# An antibody Fv on the helical face of a DUF2383 protein

The surface this antibody covers on its target, a DUF2383 domain-containing protein, is mostly helical, with loops at its edges. The heavy chain lies over a group of glutamates and a patch of nonpolar and aromatic side chains. The light chain meets a stretch of helix bearing glutamine, histidine and arginines.

Target sequence: MTYTNAEAREQLLEDLASATDQIAQSLACLAEAYEQLDEHTADQLEQSLFAPVQHAYGRARRAYTEFASRYGLPARSFESPSPGPESQDARALIERAGDAAGEADQAIGDLQDSMLPVEVGDPELRAGLSEVRALISEVPARARSLIRTVGR

Starting Fv: VH: EVQLVQSGAEVKKPGESLKISCKGSGYTFTSHYIGWVRQMPGKGLEWMGYIFPRALNTRYSEKFKVQVTISADKSISTAYLQWSSLKASDTAMYYCARSHTKRFRSFDFDVWGQGTLVTVSS VL: DIVMTQTPLSLSVTPGQPASISCRSSQSVLRLDDTNLLHWYLQKPGQSPQLLIYEASKRFSGVPDRFSGSGSGTDFTLKISRVEAEDVGVYYCMQTLQKPFTFGQGTKVEIK

Here is the predicted structure of the unmutated complex.
């Protein structure tokens, strides 16, 4: 019901960490898909999907770590998750990568709409959230586009 | 215990074929990259290429791309390095090494085989 | 290809004294996710290489805390705060940002 600023900031960090985990999930799926594709298609995946999601992951982790540091809050590290079942083909992996990036984008949007970044955040955090979203907003559409090329 | 065990030393003549092996145990073989590294006598380390055993996808250093073939048989958790025609300049120690999967394509090879010495001489 | 240059190529150290090894890359090895793809290995005499430091500064499990790595982009340093007899061998840096992955020439560390 009523939260201290510290409790509200911990909730903000938890929401950001959860979104960052979804970005990590997208990367894990893309890394696995990369290894299933021919060199030409793998280069397309790397340039259009992997690179922007990698950039977003770094930016999200930096926003998380720096916010925790600025307010003396506990922070955790982030690790590569499993891409899922071993038998997934490249199309399924690319689709899951797009879905995970879309879930991250929505989660950060929900965080922005919650007013926590305004009420207990700061300008640097808010800029970080916007930058992450800018990097991943097109990933779902690009994933769908690439799937049509792979599956043709 | 995670281990990579390589096949034994080989003495060969120029022009002969050779296939050396690297058997992984104590971990999920198909979830880690296997890289091959050459060390010529008295020299440093050279990365030759890798295989991802789940997909059997290979990537090579351009220097080695036409000289060797990297392969794997995931049913027996084994990777291979293979020459169709050995040269005296292939005399070297060859290592296999595994990548750690908890980091996104870091390729920090964390477990190494004991090495296979290949000697090619007339 | 990214060329990795180590200095010095040979180092003779009195036991208990510090040692420092430099590794410089011809291009940045900093990935878009802010990870430096630079790793340090030790090859003890007659043995396979063993991982010491990964991603520039992270100590691999079981590696003594007298080993530390630092640097970013193109300039990296491995430090041994107090050299012990078991630290003898050849130290290599390696970049894995782009294929081909490349090693430095190696730095041989000996005890005086």
């Amino acid at each position: 019901m009523t939260y201290t600023n510290a409790e509200a900031r911990e909730q903000l960090l938890e929401d950001l960490a959860s979104a960052t985990d979804q970005i990590a999930q997208s990367l894990a799926c893309l890394a696995e898909a990369y290894e299933q594709l021919d060199e030409h298609t793998a280069d397309q995946l790397e340039q259009s999907l992997f690179a922007p999601v990698q950039h977003a992951y770094g930016r999200a982790r930096r926003a998380y770590t720096e916010f925790a540091s600025r307010y003396g809050l506990p922070a955790r590290s982030f690790e590569s998750p499993s891409p899922g079942p071993e038998s997934q083909d490249a199309r399924a992996l690319i689709e899951r990568a797009g879905d995970a990036a879309g879930e991250a984008d929505q989660a950060i949007g929900d965080l922005q709409d919650s007013m926590l970044p305004v009420e207990v955040g700061d300008p640097e955090l808010r800029a970080g959230l916007s930058e992450v979203r800018a990097l991943i907003s097109e990933v779902p559409a690009r994933a769908r586009s690439l799937i049509r090329t792979v599956g043709r | 215990e995670v281990q990579l065990v390589q096949s034994g030393a080989e003495v060969k003549k120029p022009g002969e074929s050779l296939k050396i092996s690297c058997k992984g145990s104590g971990y999920t073989f198909t979830s880690h990259y296997i890289g091959w590294v050459r060390q010529m006598p008295g020299k440093g380390l050279e990365w030759m290429g890798y295989i991802f055993p789940r997909a059997l996808n290979t990537r090579y250093s351009e220097k080695f791309k036409v000289q060797v073939t990297i392969s794997a048989d995931k049913s027996i958790s084994t990777a291979y390095l293979q020459w169709s025609s050995l040269k005296a300049s292939d005399t070297a120690m060859y290592y296999c090494a595994r990548s750690h999967t908890k980091r996104f394509r870091s390729f920090d090879f964390d477990v190494w085989g004991q090495g296979t010495l290949v000697t090619v001489s007339s | 290809d990214i060329v990795m240059t180590q200095t010095p190529l040979s180092l003779s150290v009195t036991p208990g004294q510090p040692a420092s090894i430099s590794c410089r890359s011809s291009q940045s090895v900093l990935r878009l996710d802010d990870t430096n793809l630079l790793h340090w290995y030790l090859q003890k005499p007659g043995q396979s290489p063993q991982l010491l430091i990964y991603e520039a500064s992270k100590r691999f499990s079981g590696v003594p805390d007298r080993f530390s790595g630092s640097g970013s982009g193109t300039d990296f340093t491995l430090k041994i705060s107090r050299v012990e007899a078991e630290d003898v061998g050849v130290y290599y840096c390696m970049q894995t940002l782009q294929k081909p992955f490349t090693f430095g020439q190696g730095t041989k560390v000996e005890i005086k």

Numbering is sequential along each chain and follows no antibody scheme. Binder residues are labelled heavy or light, and all others belong to the target. Nothing here is measured: the complexes are predicted, and each effect on binding is computed from their interfaces. Every variant is made from, and compared with, the best design so far, called the baseline.

## Heavy CDR3 and light CDR1 against the helices

The first variant pairs heavy Arg105→Lys with light Asp33→Thr. Heavy Arg105 rests against target Ala31, Tyr34 and Phe50 and forms a salt bridge with Glu35, while light Asp33 touches Gln54 and pairs with Arg61. As a binder, the result is predicted to be far inferior to the baseline. The prediction cannot place it reliably on the target, so there are no contacts to show which replacement is responsible.

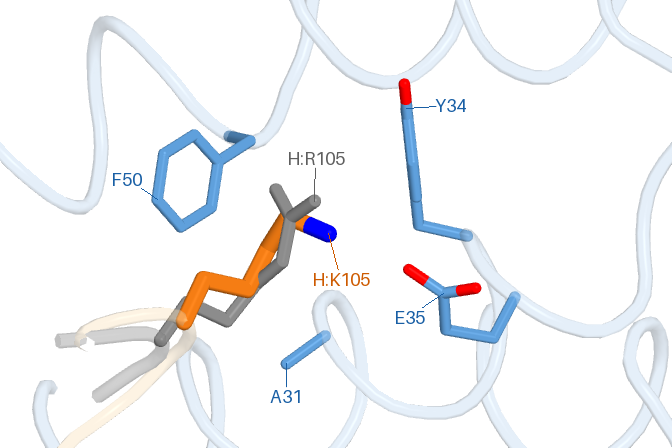
Heavy Arg105→Lys beside target Ala31, Tyr34, Glu35 and Phe50, with the old side chain gray, the new one orange and target residues blue. Each close-up shows one of several predicted models, with close polar atoms joined by dashes; only those that persist from model to model count as bonds in the text.

Light Leu32→His changes a side chain lying against target Ala51 and His55. If it goes ahead, the baseline is expected to remain the better binder. Histidine keeps both neighbours, but light Asp33 loses its backbone hydrogen bond to Arg61 and heavy CDR3 sheds some packing. A flat, polar ring may seat the loop less well than leucine.

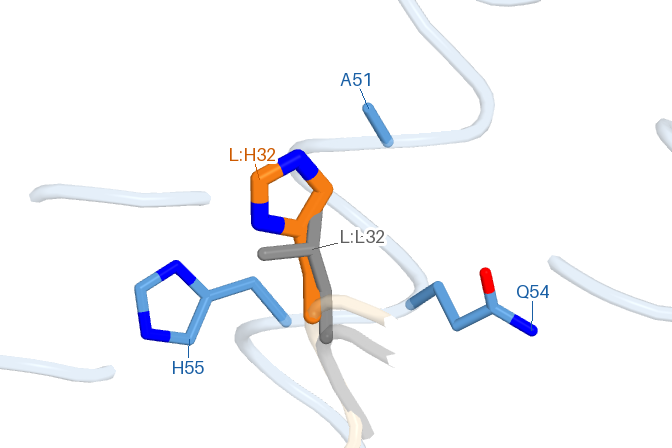
Light Leu32→His beside target Ala51, Gln54 and His55.

Next come heavy Phe107→Lys, at a position with no steady target contact, and light Arg31→Gln, where arginine leans on Gln54. This variant is predicted to bind much less strongly. The glutamine hydrogen-bonds to Gln54 and the lysine grazes Glu35, but heavy Arg105 loses its salt bridge to Glu35. That loss may outweigh the new bond.

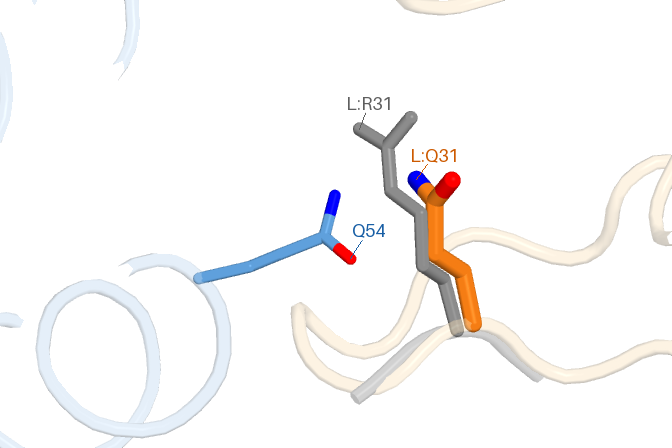
Light Arg31→Gln beside target Gln54.

## The heavy chain along the target's loop

Heavy Thr30→Ser and heavy Lys102→Ser alter residues that hydrogen-bond to a target loop, the threonine to Glu86 and the lysine, backbone to backbone, to Ser80. Together they are predicted to make a better binder, and both enter the baseline. The serines keep hydrogen bonds to the same partners, which suggests that neither site needs the larger side chain. The contacts do not explain the gain itself.

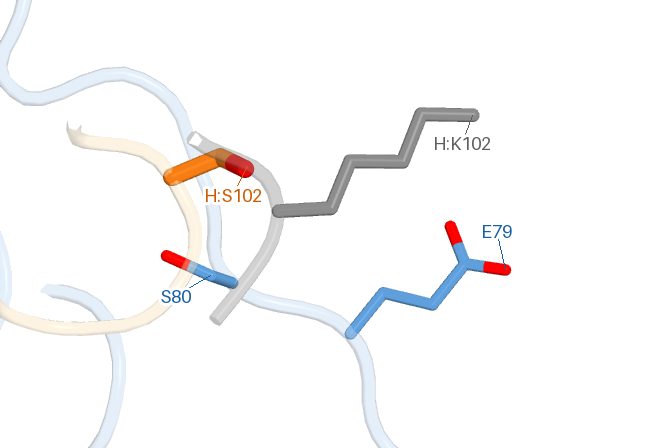
Heavy Lys102→Ser beside target Glu79 and Ser80.

## The acidic patch and its flanks

Heavy Arg105→Phe replaces the arginine paired with Glu35, and light Leu32→Gly removes a side chain touching Ala51, Gln54 and His55. Placed in the baseline, they shift predicted binding sharply for the worse. Phenylalanine lies against Ala31, Tyr34 and Phe50 but cannot form a salt bridge, and glycine only brushes His55. Lost charge and lost packing could both contribute.

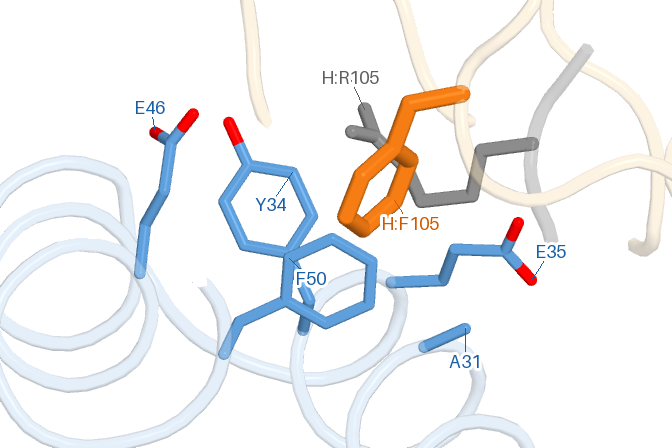
Heavy Arg105→Phe among target Ala31, Tyr34, Glu35 and Phe50.

Another variant combines heavy Arg54→Trp with heavy Phe104→Ser. The arginine pairs with Glu32 and touches Glu86, and the phenylalanine nestles among target Ala24, Leu27, Ala28, Tyr57, Ser80 and Pro81. These replacements are expected to make the binder far inferior. No dependable binding arrangement emerges, plausibly because a charge pair and a broad hydrophobic contact are removed at once.

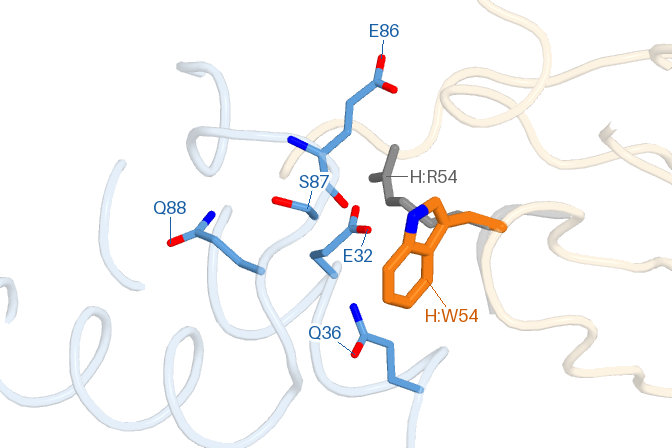
Heavy Arg54→Trp, with the variant laid onto the earlier design's pose, near target Glu32, Gln36 and Glu86.

Heavy Arg105→Ser, on its own, shortens the side chain that reaches Ala31, Tyr34 and Glu35. With this change, the baseline is expected to be the better binder by far. Serine makes no lasting target contact, and neighbouring heavy Phe104 loses touch with Tyr57. The position appears to need arginine's reach, its charge, or both.

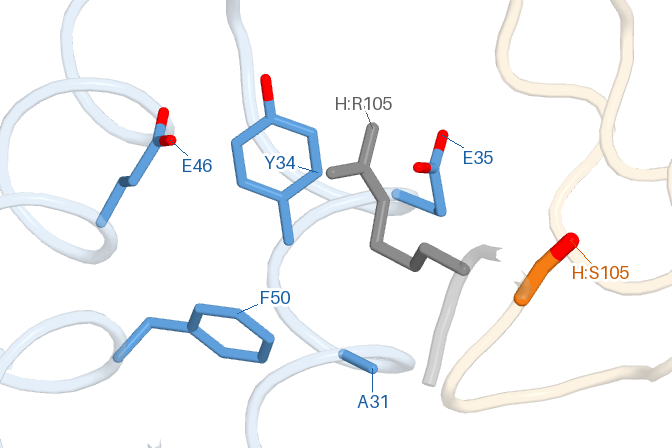
Heavy Arg105→Ser with target Ala31, Tyr34, Glu35 and Phe50.

Heavy Arg105→Met changes the same Glu35 partner, alongside light Asp34→Gly, where aspartate forms a salt bridge with Arg62. The variant is predicted to bind less strongly. Methionine covers Ala31, Tyr34 and Phe50, while glycine has no steady partner. A long nonpolar chain seems to mimic arginine's stem, but neither new residue supplies a charge.

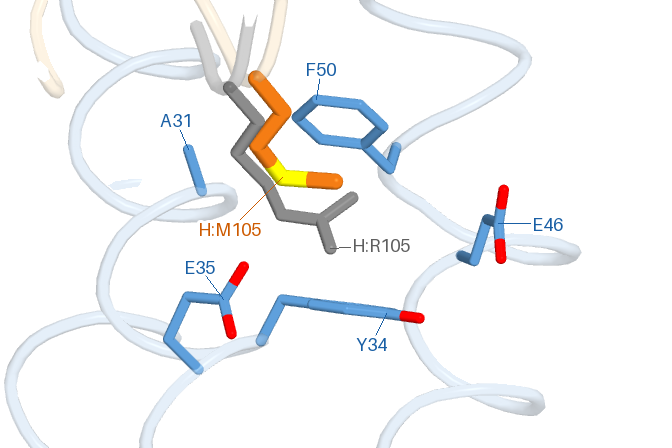
Heavy Arg105→Met among target Ala31, Tyr34, Glu35 and Phe50.

Heavy Ala55→His enlarges a residue touching Gln36, and light Asp33→Trp enlarges the one that meets Gln54 and Arg61. The pair is predicted to leave a much poorer binder. Histidine hydrogen-bonds to Glu32 and Gln36, and tryptophan contacts target His55, Arg59 and Arg62. However, light Asp34 loses its salt bridge to Arg62 and heavy Ser30 its bond to Glu86, so the added bulk may displace more useful contacts than it creates.

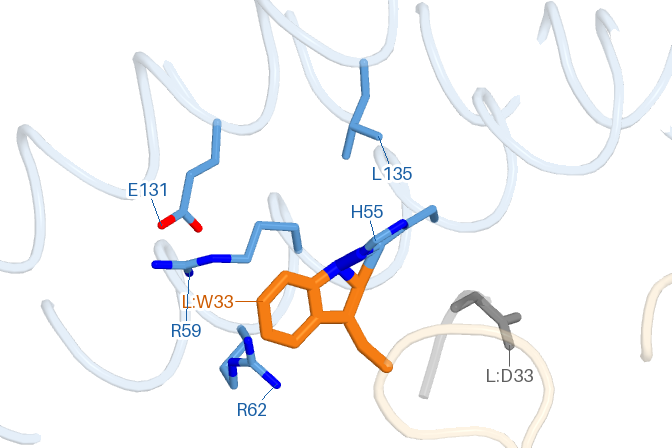
Light Asp33→Trp, with the old binder laid onto the new pose, near target His55, Arg59 and Arg62.

Heavy Tyr33→Ser trims a residue that lies against Glu35 and hydrogen-bonds to it. This shifts modelled binding favorably, and the replacement joins the baseline. Serine hardly reaches Glu35, but heavy Asn57 gains hydrogen bonds to the backbone of Gln36 and Leu37. Removing the ring may let heavy CDR2 settle more closely around the end of the helix.

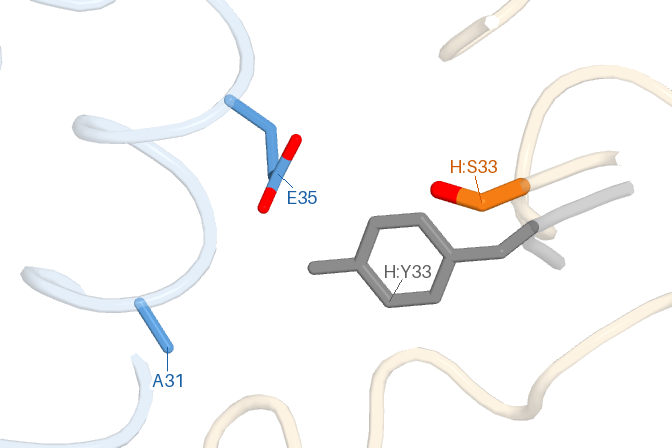
Heavy Tyr33→Ser beside target Ala31 and Glu35.

## Light CDR1 at target Ala51 and His55

Light Leu32→Asn puts an amide where leucine touches Ala51, Gln54 and His55. It is expected to make the Fv a far weaker binder than the baseline. Asparagine hydrogen-bonds to the Ala51 backbone and still meets His55, but light Asp33 loses its backbone bond to Arg61, and heavy Arg105 trades Glu35 for Glu46. A local polar change seems to disturb how both chains sit.

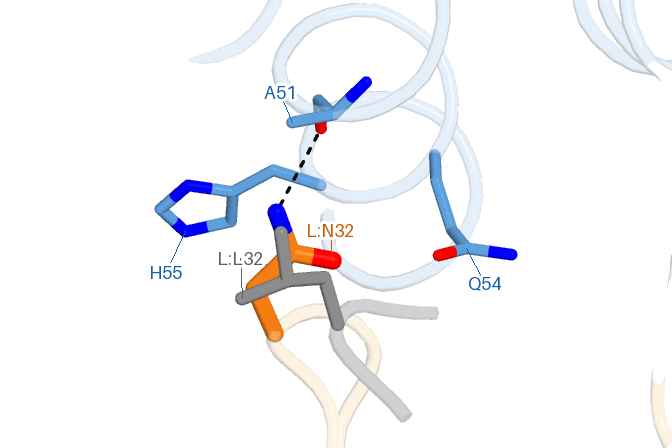
Light Leu32→Asn beside target Ala51, Gln54 and His55.

Light Leu32→Phe offers those same target residues a larger hydrophobic group. If it goes in, the baseline is predicted to stay far ahead. Of leucine's partners the ring keeps only Ala51, and heavy Arg105 again leaves Glu35 for Glu46. Taken with the histidine and asparagine results, this suggests that leucine's shape matters as well as its nonpolar character.

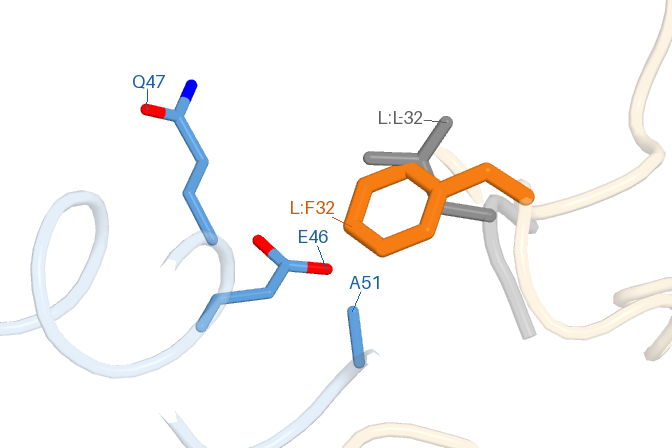
Light Leu32→Phe, with the old binder laid onto the new pose, near target Glu46, Gln47 and Ala51.

## Across the helical face, from target Leu27 to Gln54

Heavy Arg103→Lys changes a residue that skims Ser80, while heavy Phe104→Ser takes the ring from the patch around Leu27, Ala28 and Tyr57. This variant is predicted to bind far less strongly. Lysine only grazes Ala31, serine finds no steady partner, and heavy Tyr50 lets go of Glu35. The missing ring is the likelier cause, though no variant tests it alone.

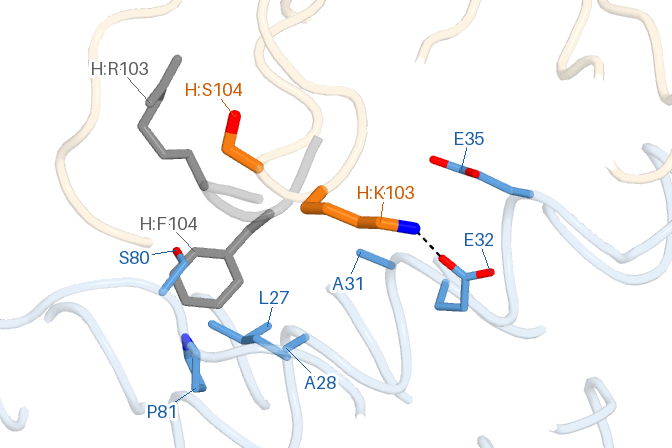
Heavy Phe104→Ser and heavy Arg103→Lys with target Leu27, Ala28, Ala31, Ser80 and Pro81.

Heavy Phe52→Tyr adds a hydroxyl to a ring resting on Glu32 and Glu35, and heavy Phe107→Leu shrinks a residue at the fringe of Glu35. Against the baseline, they are predicted to give a better binder, and both are carried forward. Tyrosine keeps the packing and adds a hydrogen bond to Glu32. Heavy Thr101 and heavy Arg105 close in on Glu35, although light Asp33 loses its salt bridge to Arg61. A snugger fit around the glutamates may explain the gain, to which either replacement could contribute.

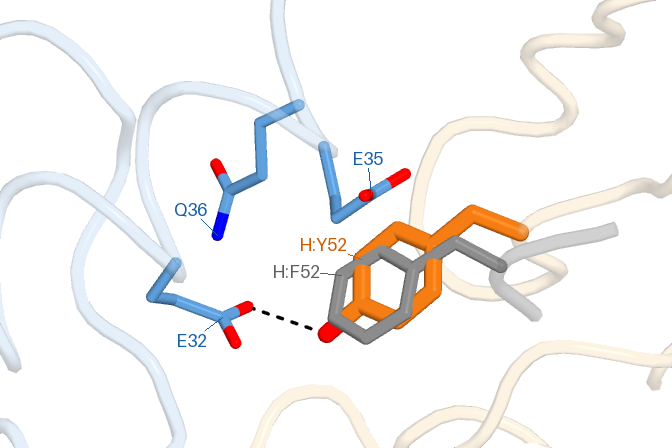
Heavy Phe52→Tyr beside target Glu32, Glu35 and Gln36.

Heavy Arg105→Met now comes with light Leu32→Phe. The arginine contacts Ala31, Tyr34, Glu35 and Phe50, and the leucine Ala51, Gln54 and His55. In this baseline, the pair moves computed binding strongly in the unfavorable direction. Methionine merely brushes Glu46, phenylalanine retains only His55, and other heavy CDR3 contacts slip, suggesting that the Fv shifts on the target.

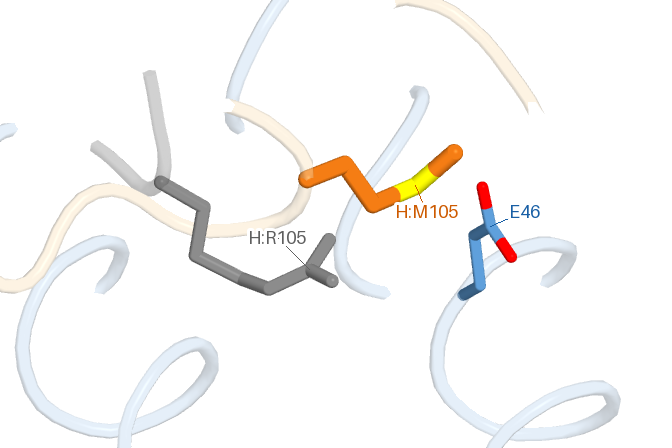
Heavy Arg105→Met, with the old binder laid onto the new pose, near target Glu46.

Light Arg31→Ile puts a branched, nonpolar side chain where arginine lies along Gln54. In predicted binding, the variant is far inferior to the baseline. Isoleucine makes only glancing contact with Phe50 and Gln54. Light Asp34 gains a salt bridge to Arg61, but heavy CDR3 loses contacts at Ala31, Glu35 and Ser80. The long arginine may help position that loop, though its own target contact does little to explain so large an effect.

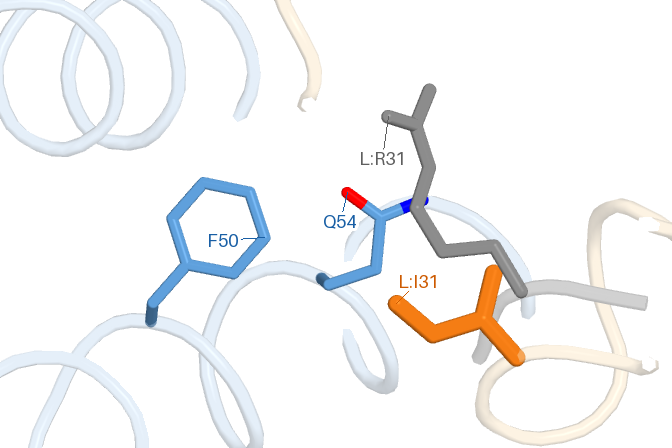
Light Arg31→Ile beside target Phe50 and Gln54.

## What the target wants from a binder

The best design overall carries heavy Thr30→Ser, Tyr33→Ser, Phe52→Tyr, Lys102→Ser and Phe107→Leu, with the light chain unchanged. Its interface is modelled with confidence, and it is predicted to bind far better than the starting Fv.

Final Fv: VH: EVQLVQSGAEVKKPGESLKISCKGSGYTFSSHSIGWVRQMPGKGLEWMGYIYPRALNTRYSEKFKVQVTISADKSISTAYLQWSSLKASDTAMYYCARSHTSRFRSLDFDVWGQGTLVTVSS VL: DIVMTQTPLSLSVTPGQPASISCRSSQSVLRLDDTNLLHWYLQKPGQSPQLLIYEASKRFSGVPDRFSGSGSGTDFTLKISRVEAEDVGVYYCMQTLQKPFTFGQGTKVEIK

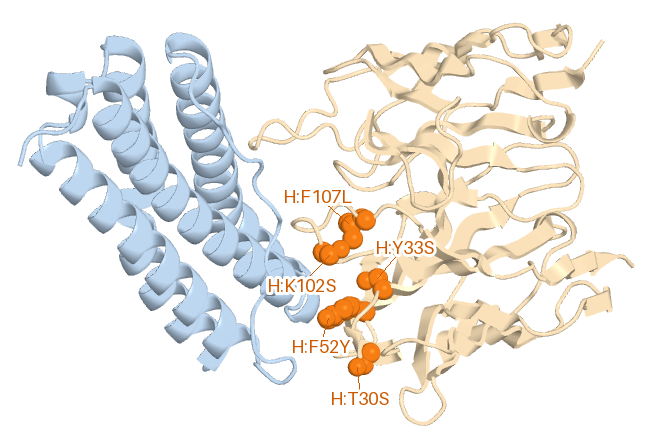
The whole final complex, with the target pale blue, the binder pale orange and side chains that differ from the start as orange spheres.

The predictions favor surrounding target Glu32 and Glu35 with positive charges and hydrogen-bond donors. Heavy Tyr52 and heavy Arg54 serve Glu32, while the heavy chain's Tyr50, Arg59 and Arg105 serve Glu35, and heavy Asn57 holds the adjacent backbone. Heavy Arg105 offers both charge and packing, and every variant replacing it fares worse. Beside it, a large hydrophobic ring at heavy 104 appears to suit the patch around Leu27 and Tyr57.

On the light chain, the predictions favor arginine at 31 and leucine at 32. Aspartates at light 33 and 34 face target Arg61 and Arg62, though their support comes only from paired replacements. Smaller side chains are favored at heavy 33 and accommodated at heavy 30, 102 and 107. The changes to avoid are those that strip heavy CDR3 of its anchoring side chains, crowd light CDR1, or gain a local hydrogen bond while pulling heavy Arg105 away from Glu35.